The target is a bacterial SCP2 domain-containing protein.

Target sequence: MSETATAVQQIFDGMPERLNKGAAQGLDCVIQYELTGEGGGSHHTVIKDGSCEVVEGTHAKPSMTVTMDASDFVDMTQGRLDGMTAFMSGKLKVSGDMGLAMRLQTLFA

Starting nanobody, numbered sequentially like the target: QVQLVESGGGLVQPGGSLRLSCAASGSFTENTINGWYRQAPGKQRELVAHIDGGGYTNYADSVKGRFTISRDNAKNTVYLQMNSLKPEDTAVYYCNEVKYYYDEDEGYYPAPGDSWGQGTQVTVSS

Backbone model:
């Protein structure tokens, strides 16, 4: 398993504990992650009642989808790549609920 | 092409406050995201805060609880209220504007070209 794949797995494994419960209040949504390149894969998070569950694979009807290279995702999550910078440069692609996308950094600080 | 002009920087003592303003030549819409970034000597430019068309804000961890971003659509101006300033807040502060569009096949994408101001120096002397 590559360093990127290990980092991606650790990031998703840690999401439930890193969820900002205050920021997640009132949310009932599914965030799909489609990571490309080495270490990539499909995961989605189900956010409801201030908690988060991580599920491997693709949800049938996500609220929004994040698409990016797995190594860029690791960089962004670990603070080496700002999310707005990633969006402006085309490294981060977003579809669905843009308001939810803007809240991602606050949700998983 | 949007022009952004920052003002309000200066020299301040630790624990002091400053309010930065960023005047835009164009209007803000619901698809306009405004931000403040900063760059200290020898460091990469980093996000400080951003605000979207719905008023949703996001802050870097290092400034949460001390800084407040706001925008006044009637004045085409974005503000950064900086309280409890520390020497590590010393930097050139840049405002930024991103307009975005939606394509059913491509998702959201930014308008061509970045819009950045010239920067305003904030110095917190120890």
């Amino acid at each position: 398993m590559s360093e990127t794949a290990t980092a991606v797995q650790q990031i998703f494994d840690g999401m439930p504990e890193r969820l900002n419960k205050g920021a997640a209040q009132g949310l009932d949504c599914v965030i799909q992650y489609e990571l490309t390149g080495e270490g990539g894969g499909s995961h989605h998070t189900v956010i409801k009642d201030g908690s988060c569950e991580v599920v491997e694979g693709t949800h049938a009807k996500p609220s929004m989808t994040v698409t990016m290279d797995a190594s860029d995702f690791v960089d962004m999550t670990q603070g080496r790549l700002d999310g707005m910078t990633a969006f402006m440069s085309g490294k981060l692609k977003v579809s669905g609920d843009m308001g939810l996308a803007m809240r991602l950094q606050t949700l998983f600080a | 092409q949007v022009q952004l002009v920052e003002s309000g920087g200066g020299l301040v003592q630790p624990g002091g406050s400053l309010r930065l303003s960023c005047a835009a030549s164009g209007s803000f819409t619901e698809n306009t995201i405004n931000g403040w970034y900063r760059q200290a000597p020898g460091k990469q430019r980093e996000l400080v805060a951003h605000i979207d068309g719905g008023g949703y804000t996001n802050y870097a961890d290092s400034v949460k609880g001390r800084f407040t971003i706001s925008r006044d659509n009637a004045k085409n101006t974005v503000y950064l209220q900086m309280n409890s300033l520390k020497p590590e807040d010393t930097a050139v502060y840049y405002c930024n504007e991103v307009k975005y569009y939606y394509d059913e096949d491509e998702g959201y994408y930014p308008a061509p070209g970045d819009s950045w101001g010239q920067g305003t120096q904030v110095t917190v002397s120890s």

All structures and binding effects described here are computed, and none comes from a measurement.

It would seem that Y56F/N58L leaves predicted affinity for the target higher than that of the starting design. Both replacements lie in the binder's CDR2. F56 rests against target M102 and R103 just as the tyrosine does, while L58 exchanges the asparagine's hydrogen bonds to target Q105 and T106 for packing against Q105. This helical patch may reward nonpolar cover more than polar pairing, although neither replacement can be credited alone. The variant becomes the parent.

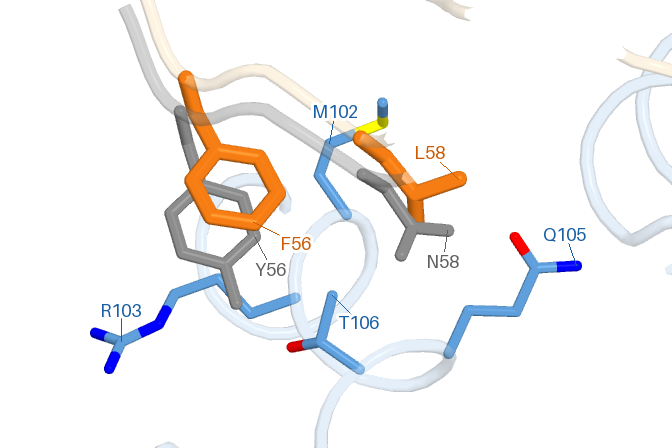
Y56F/N58L beside target M102, R103, Q105 and T106, with old side chains in gray, new ones in orange and target residues in blue. Only one of the repeated predictions is pictured each time, with dashes for its possible hydrogen bonds; a bond that most other predictions lack is treated as absent in the text.

With H50E/Y108S in place, the binder appears in the model to underperform the parent by a wide margin. In CDR3, the parent's Y108 lies against target F87, V94, S95 and M98 and hydrogen-bonds to the backbones of V94 and G96. Serine retains only the F87 contact and the backbone pairing with V94. In CDR2, residue 50 shifts from target M84 to M102, which binder I33 ceases to touch. Both the missing ring and a carboxylate placed against methionine are plausible costs.

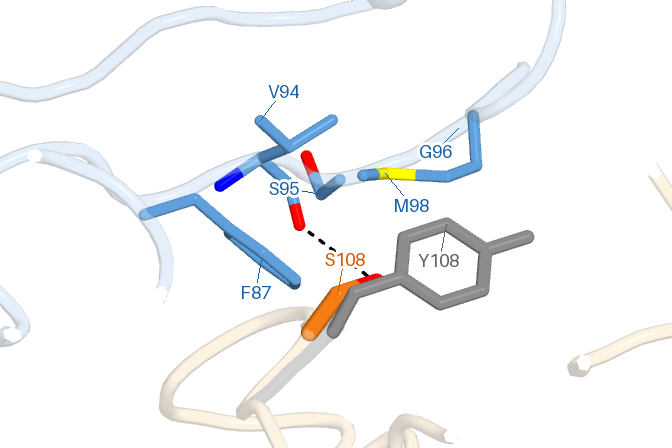
Y108S with target F87, V94, S95, G96 and M98.

The V98A/Y100R variant is expected to bind far more weakly than the parent. It yields no reliable pose, so only the original contacts can be read. These two CDR3 residues cover a hydrophobic patch, with V98 against target M84, F87 and M88, and Y100 against target F87 and M98. Shrinking one and charging the other probably removes much of that cover.

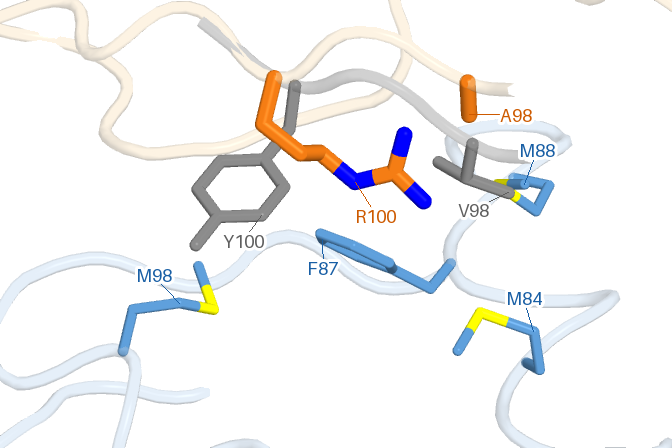
V98A/Y100R with target M84, F87, M88 and M98.

Y108S/P110T seems to leave predicted affinity about where it was. S108 merely grazes the target strand at K93, V94 and S95, while T110 gives up the proline's packing on target F87 and M88, only brushing F87. Binder V98 also loses F87. However, the neighboring binder residue Y109 now packs against F87 and V94 and takes over the backbone pairing with V94. CDR3 apparently compensates by presenting a second tyrosine, a rescue not seen with H50E/Y108S. The parent is retained.

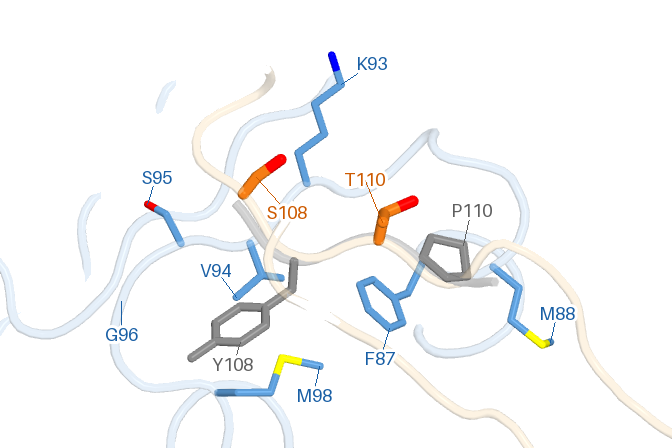
Y108S/P110T with target F87, M88 and the K93 to M98 region.

With I33R/L58Q, the binder is predicted to fall far short of the parent. No dependable pose emerges. In the parent, I33 of CDR1 touches target M84 and M102, and L58 lies on target Q105. Arginine would bring a long, charged side chain to those methionines, a likely mismatch, though its effect cannot be separated from that of the polar glutamine.

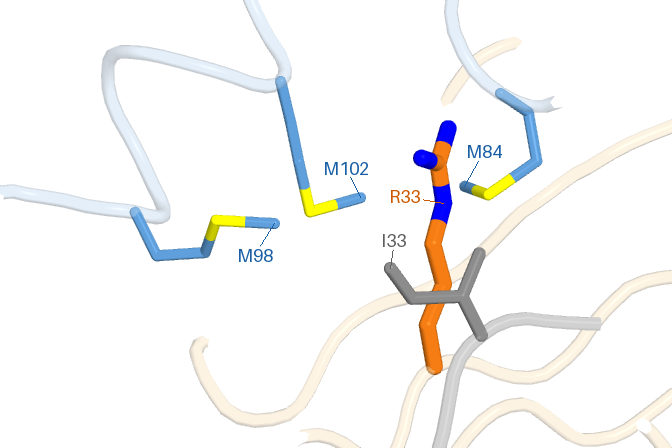
I33R with target M84, M98 and M102.

The F56E/G107V variant will presumably bind more weakly than the parent, according to the prediction. Glutamate might seem a natural partner for target R103, yet it scarcely reaches that residue and forfeits the ring's packing on both R103 and M102. V107, like the glycine, only skims the target strand, and binder E106 loses its salt bridge to target K93. Either the lost packing or the disturbed loop could account for the decline.

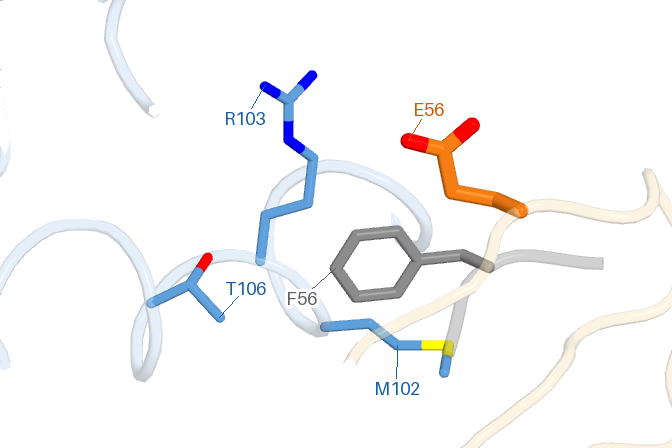
F56E with target M102, R103 and T106.

It would seem that H50L/E106Y raises computed affinity above the parent's. Leucine keeps the histidine's contact with target M84 but offers the methionine a wholly nonpolar surface. In CDR3, Y106 replaces the salt bridge to target K93 with packing against the same lysine, whose long aliphatic stem can accommodate a ring. The salt bridge thus appears dispensable, at least in this combination. Both replacements are carried into the new parent.

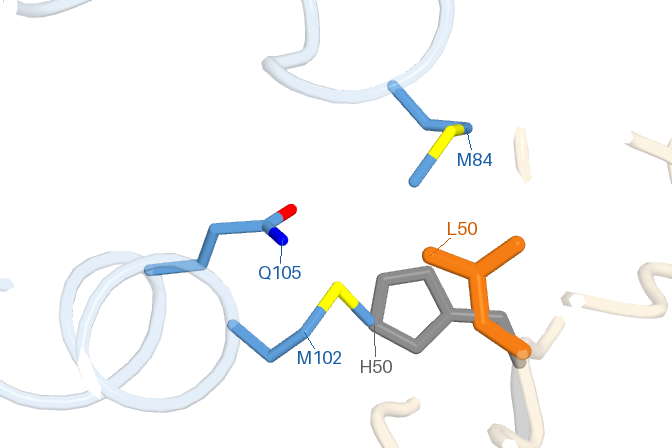
H50L with target M84, M102 and Q105.

With Y100P/Y106F in place, the modelled binder greatly underperforms the parent. Proline still meets target F87 but no longer reaches target M98. F106 leaves target K93 and makes only glancing contact with V94, while binder Y108 loses target S95. Because proline both shortens the side chain and constrains the backbone, it may unsettle CDR3 more widely, although the hydroxyl removed at position 106 could also matter.

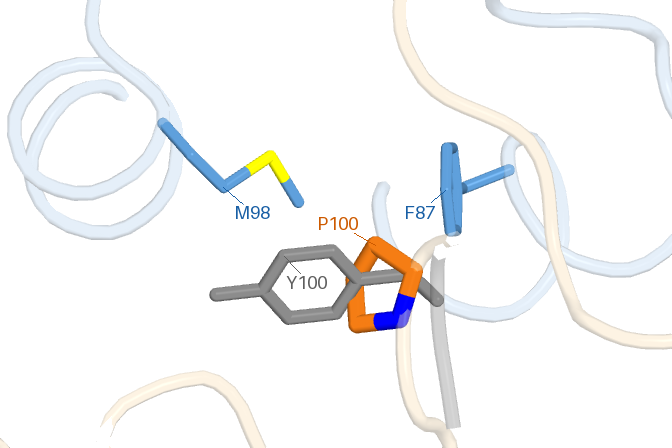
Y100P with target F87 and M98.

Much weaker binding than the parent's is predicted for the F56R/Y108N variant. The complex cannot be placed with confidence. The replacements remove two aromatic contacts at once, that of F56 on target M102, R103 and T106, and that of Y108 between target F87 and the strand. Arginine would also put a positive charge near target R103, which may compound the loss.

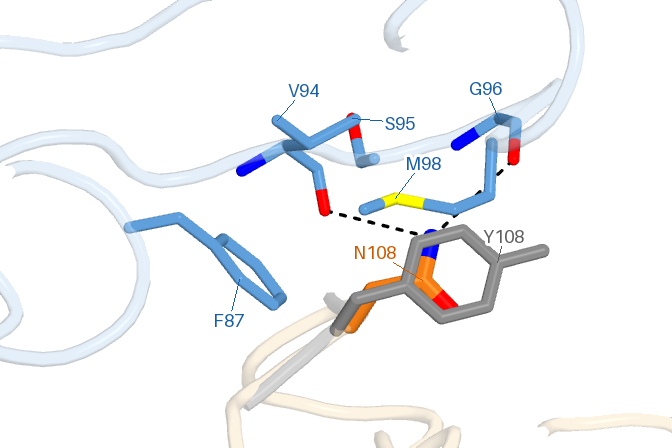
Y108N with target F87, V94, S95, G96 and M98.

G107N/Y108M appears to leave predicted affinity far lower. N107 remains as peripheral as the glycine. M108 packs against target F87, V94, G96, D97 and M98 and preserves the backbone pairing with V94, but lacks the tyrosine's hydrogen bond to G96. Elsewhere, binder Y102 bonds to the G96 backbone, and binder I33 and L50 gain target M98 and M102, respectively, while binder F56 loses target T106 and binder Y106 loses K93. These mixed changes do not readily explain so large a drop.

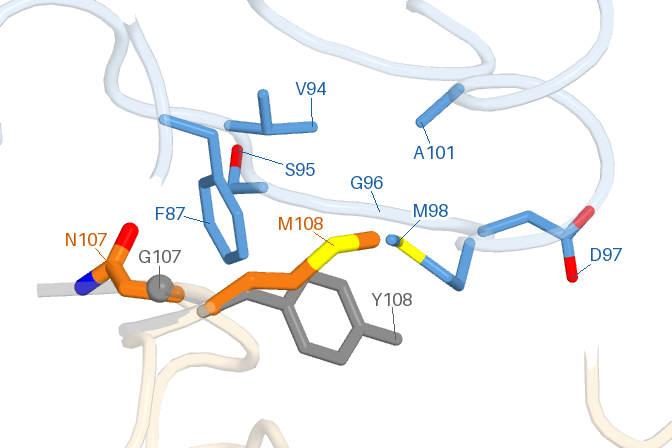
G107N/Y108M with target F87, the V94 to M98 segment and A101.

With I33V/F56N, the binder is expected to underperform the parent. The shorter valine holds target M84 but loses M102, and asparagine makes only faint contact with target G99, M102 and R103 where phenylalanine packs closely. Binder L50 and D52 both gain contact with M102, apparently without making up the deficit. The result suggests that this methionine is better served by larger hydrophobic neighbors.

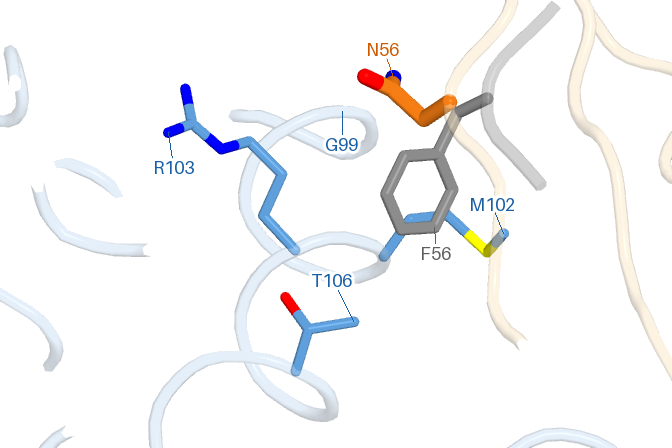
F56N with target G99, M102, R103 and T106.

The L50Y/Y109P variant is likewise modelled against the parent and shows weaker predicted binding. Locally, Y50 looks productive, since it retains target M84, adds M102 and hydrogen-bonds to the M102 backbone. P109, like the tyrosine it replaces, hardly touches target F87. Yet binder Y108 loses F87 and V94, and binder Y106 loses K93. A proline beside the strand-pairing segment may distort CDR3 enough to outweigh any gain in CDR2.

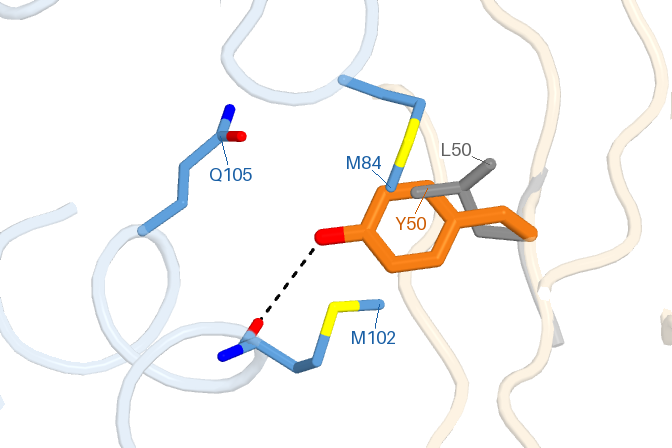
L50Y with target M84, M102 and Q105.

It would seem that P110D/D114A leaves predicted affinity higher. D110 abandons the proline's contacts with target F87 and M88 and finds no lasting partner, whereas A114 packs on M88, which the aspartate does not steadily touch. CDR3 also changes register. Y108 leaves F87 and its backbone pairing with V94 to lie against target T67, K93 and V94, and Y109 occupies the vacated site. Binder L50 gains target M102, while binder V98 loses F87.

As with Y108S/P110T, removal of the proline accompanies a move by Y109, but here both tyrosines are available to engage the target. That arrangement, the alanine's contact, or both may underlie the gain. This variant becomes the parent.

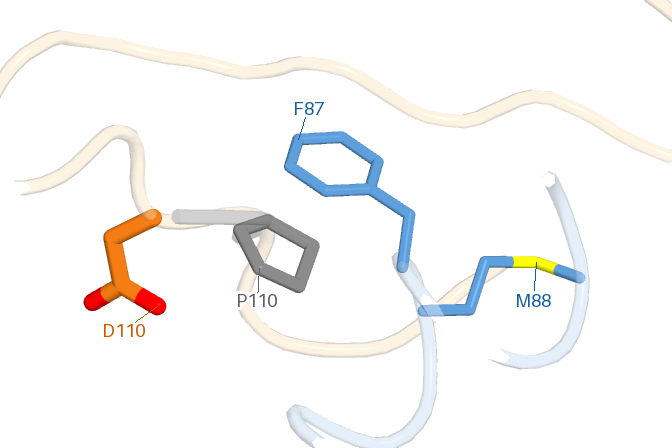
P110D with target F87 and M88.

With L50D/Y108F in place, the computed binder falls behind the parent. F108 reproduces the tyrosine's packing on target T67, K93 and V94. Aspartate, by contrast, loses the leucine's hold on target M84 and M102, retaining only a light touch on M84. The contacts therefore point to position 50, in keeping with the poor result for H50E/Y108S, although neither variant tests the acidic residue alone.

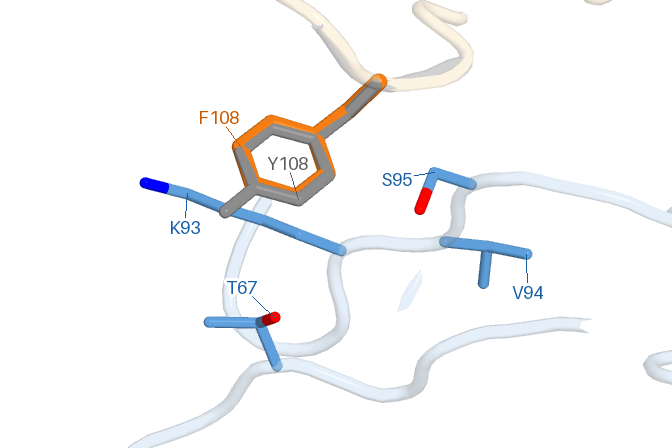
Y108F with target T67, K93, V94 and S95.

The F56I/Y109M variant is predicted to bind far less well than the parent. No trustworthy pose is obtained. Y109 now holds the site formed by target F87, V94, S95 and M98, with hydrogen bonds to the V94 and G96 backbones, and methionine cannot supply its ring or hydroxyl. Isoleucine similarly removes the flat surface that F56 presents to target M102, R103 and T106. Hydrophobicity alone seems insufficient at one or both positions.

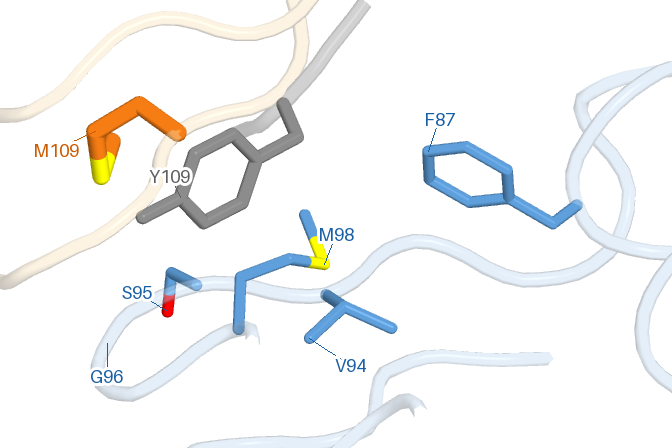
Y109M with target F87, V94, S95, G96 and M98.

F56Y/Y100M seems to leave predicted affinity far below the parent's. Again the binding pose is uncertain. Tyrosine at position 56 packs on target M102 and R103 in the starting design, so the loss of the Y100 ring from target F87 and M98 is the likelier cause. This remains an inference, because the restored hydroxyl may be less well tolerated in the present parent.

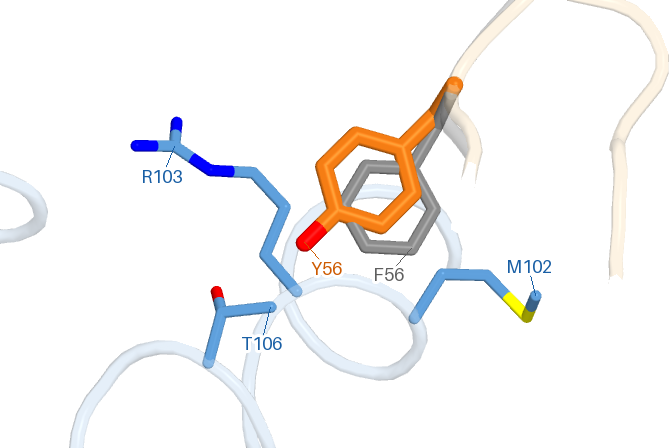
F56Y with target M102, R103 and T106, with the variant laid onto the parent's pose.

The best design overall is the parent established by P110D/D114A, which carries H50L/Y56F/N58L/E106Y/P110D/D114A. It is predicted to bind far better than the starting nanobody, with a confidently modelled interface.

Final sequence: QVQLVESGGGLVQPGGSLRLSCAASGSFTENTINGWYRQAPGKQRELVALIDGGGFTLYADSVKGRFTISRDNAKNTVYLQMNSLKPEDTAVYYCNEVKYYYDEDYGYYDAPGASWGQGTQVTVSS

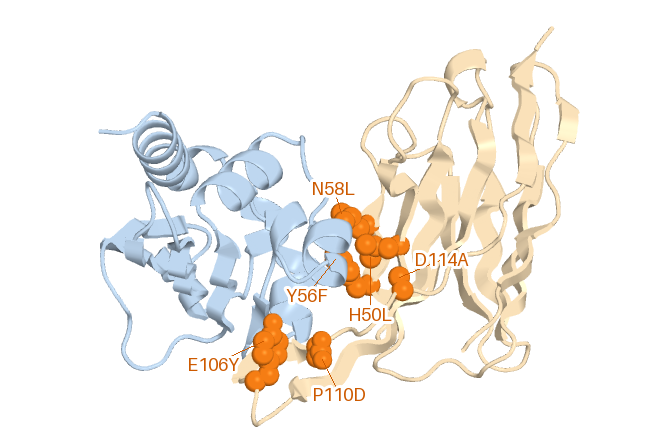
The whole final complex, with the target in pale blue, the binder in pale orange and side chains that differ from the start as orange spheres.

The predictions favor a binder that covers the target's methionine-rich helices with nonpolar side chains. Binder I33 and L50 share target M84 and M102, while V98, A114 and framework W116 cover target M88. An aromatic ring at binder position 56 suits target M102, R103 and T106, and leucine at 58 suits Q105. Around target F87 and M98, the models favor tyrosine at binder position 100, together with a second tyrosine that pairs with the V94 backbone and hydrogen-bonds to G96. Y109 fills that role in the best design, where binder A111 also meets F87 and the rings of binder Y106 and Y108 extend the interface along the target strands at K93 and T67.

The predictions disfavor charged residues at binder positions 33, 50, 56 and 100, nonaromatic residues at 56 and 100, proline at 100 or 109, and removal of the strand-pairing tyrosine unless a neighbor can take its place. Because every variant combines two replacements, these preferences describe recurring patterns rather than isolated effects.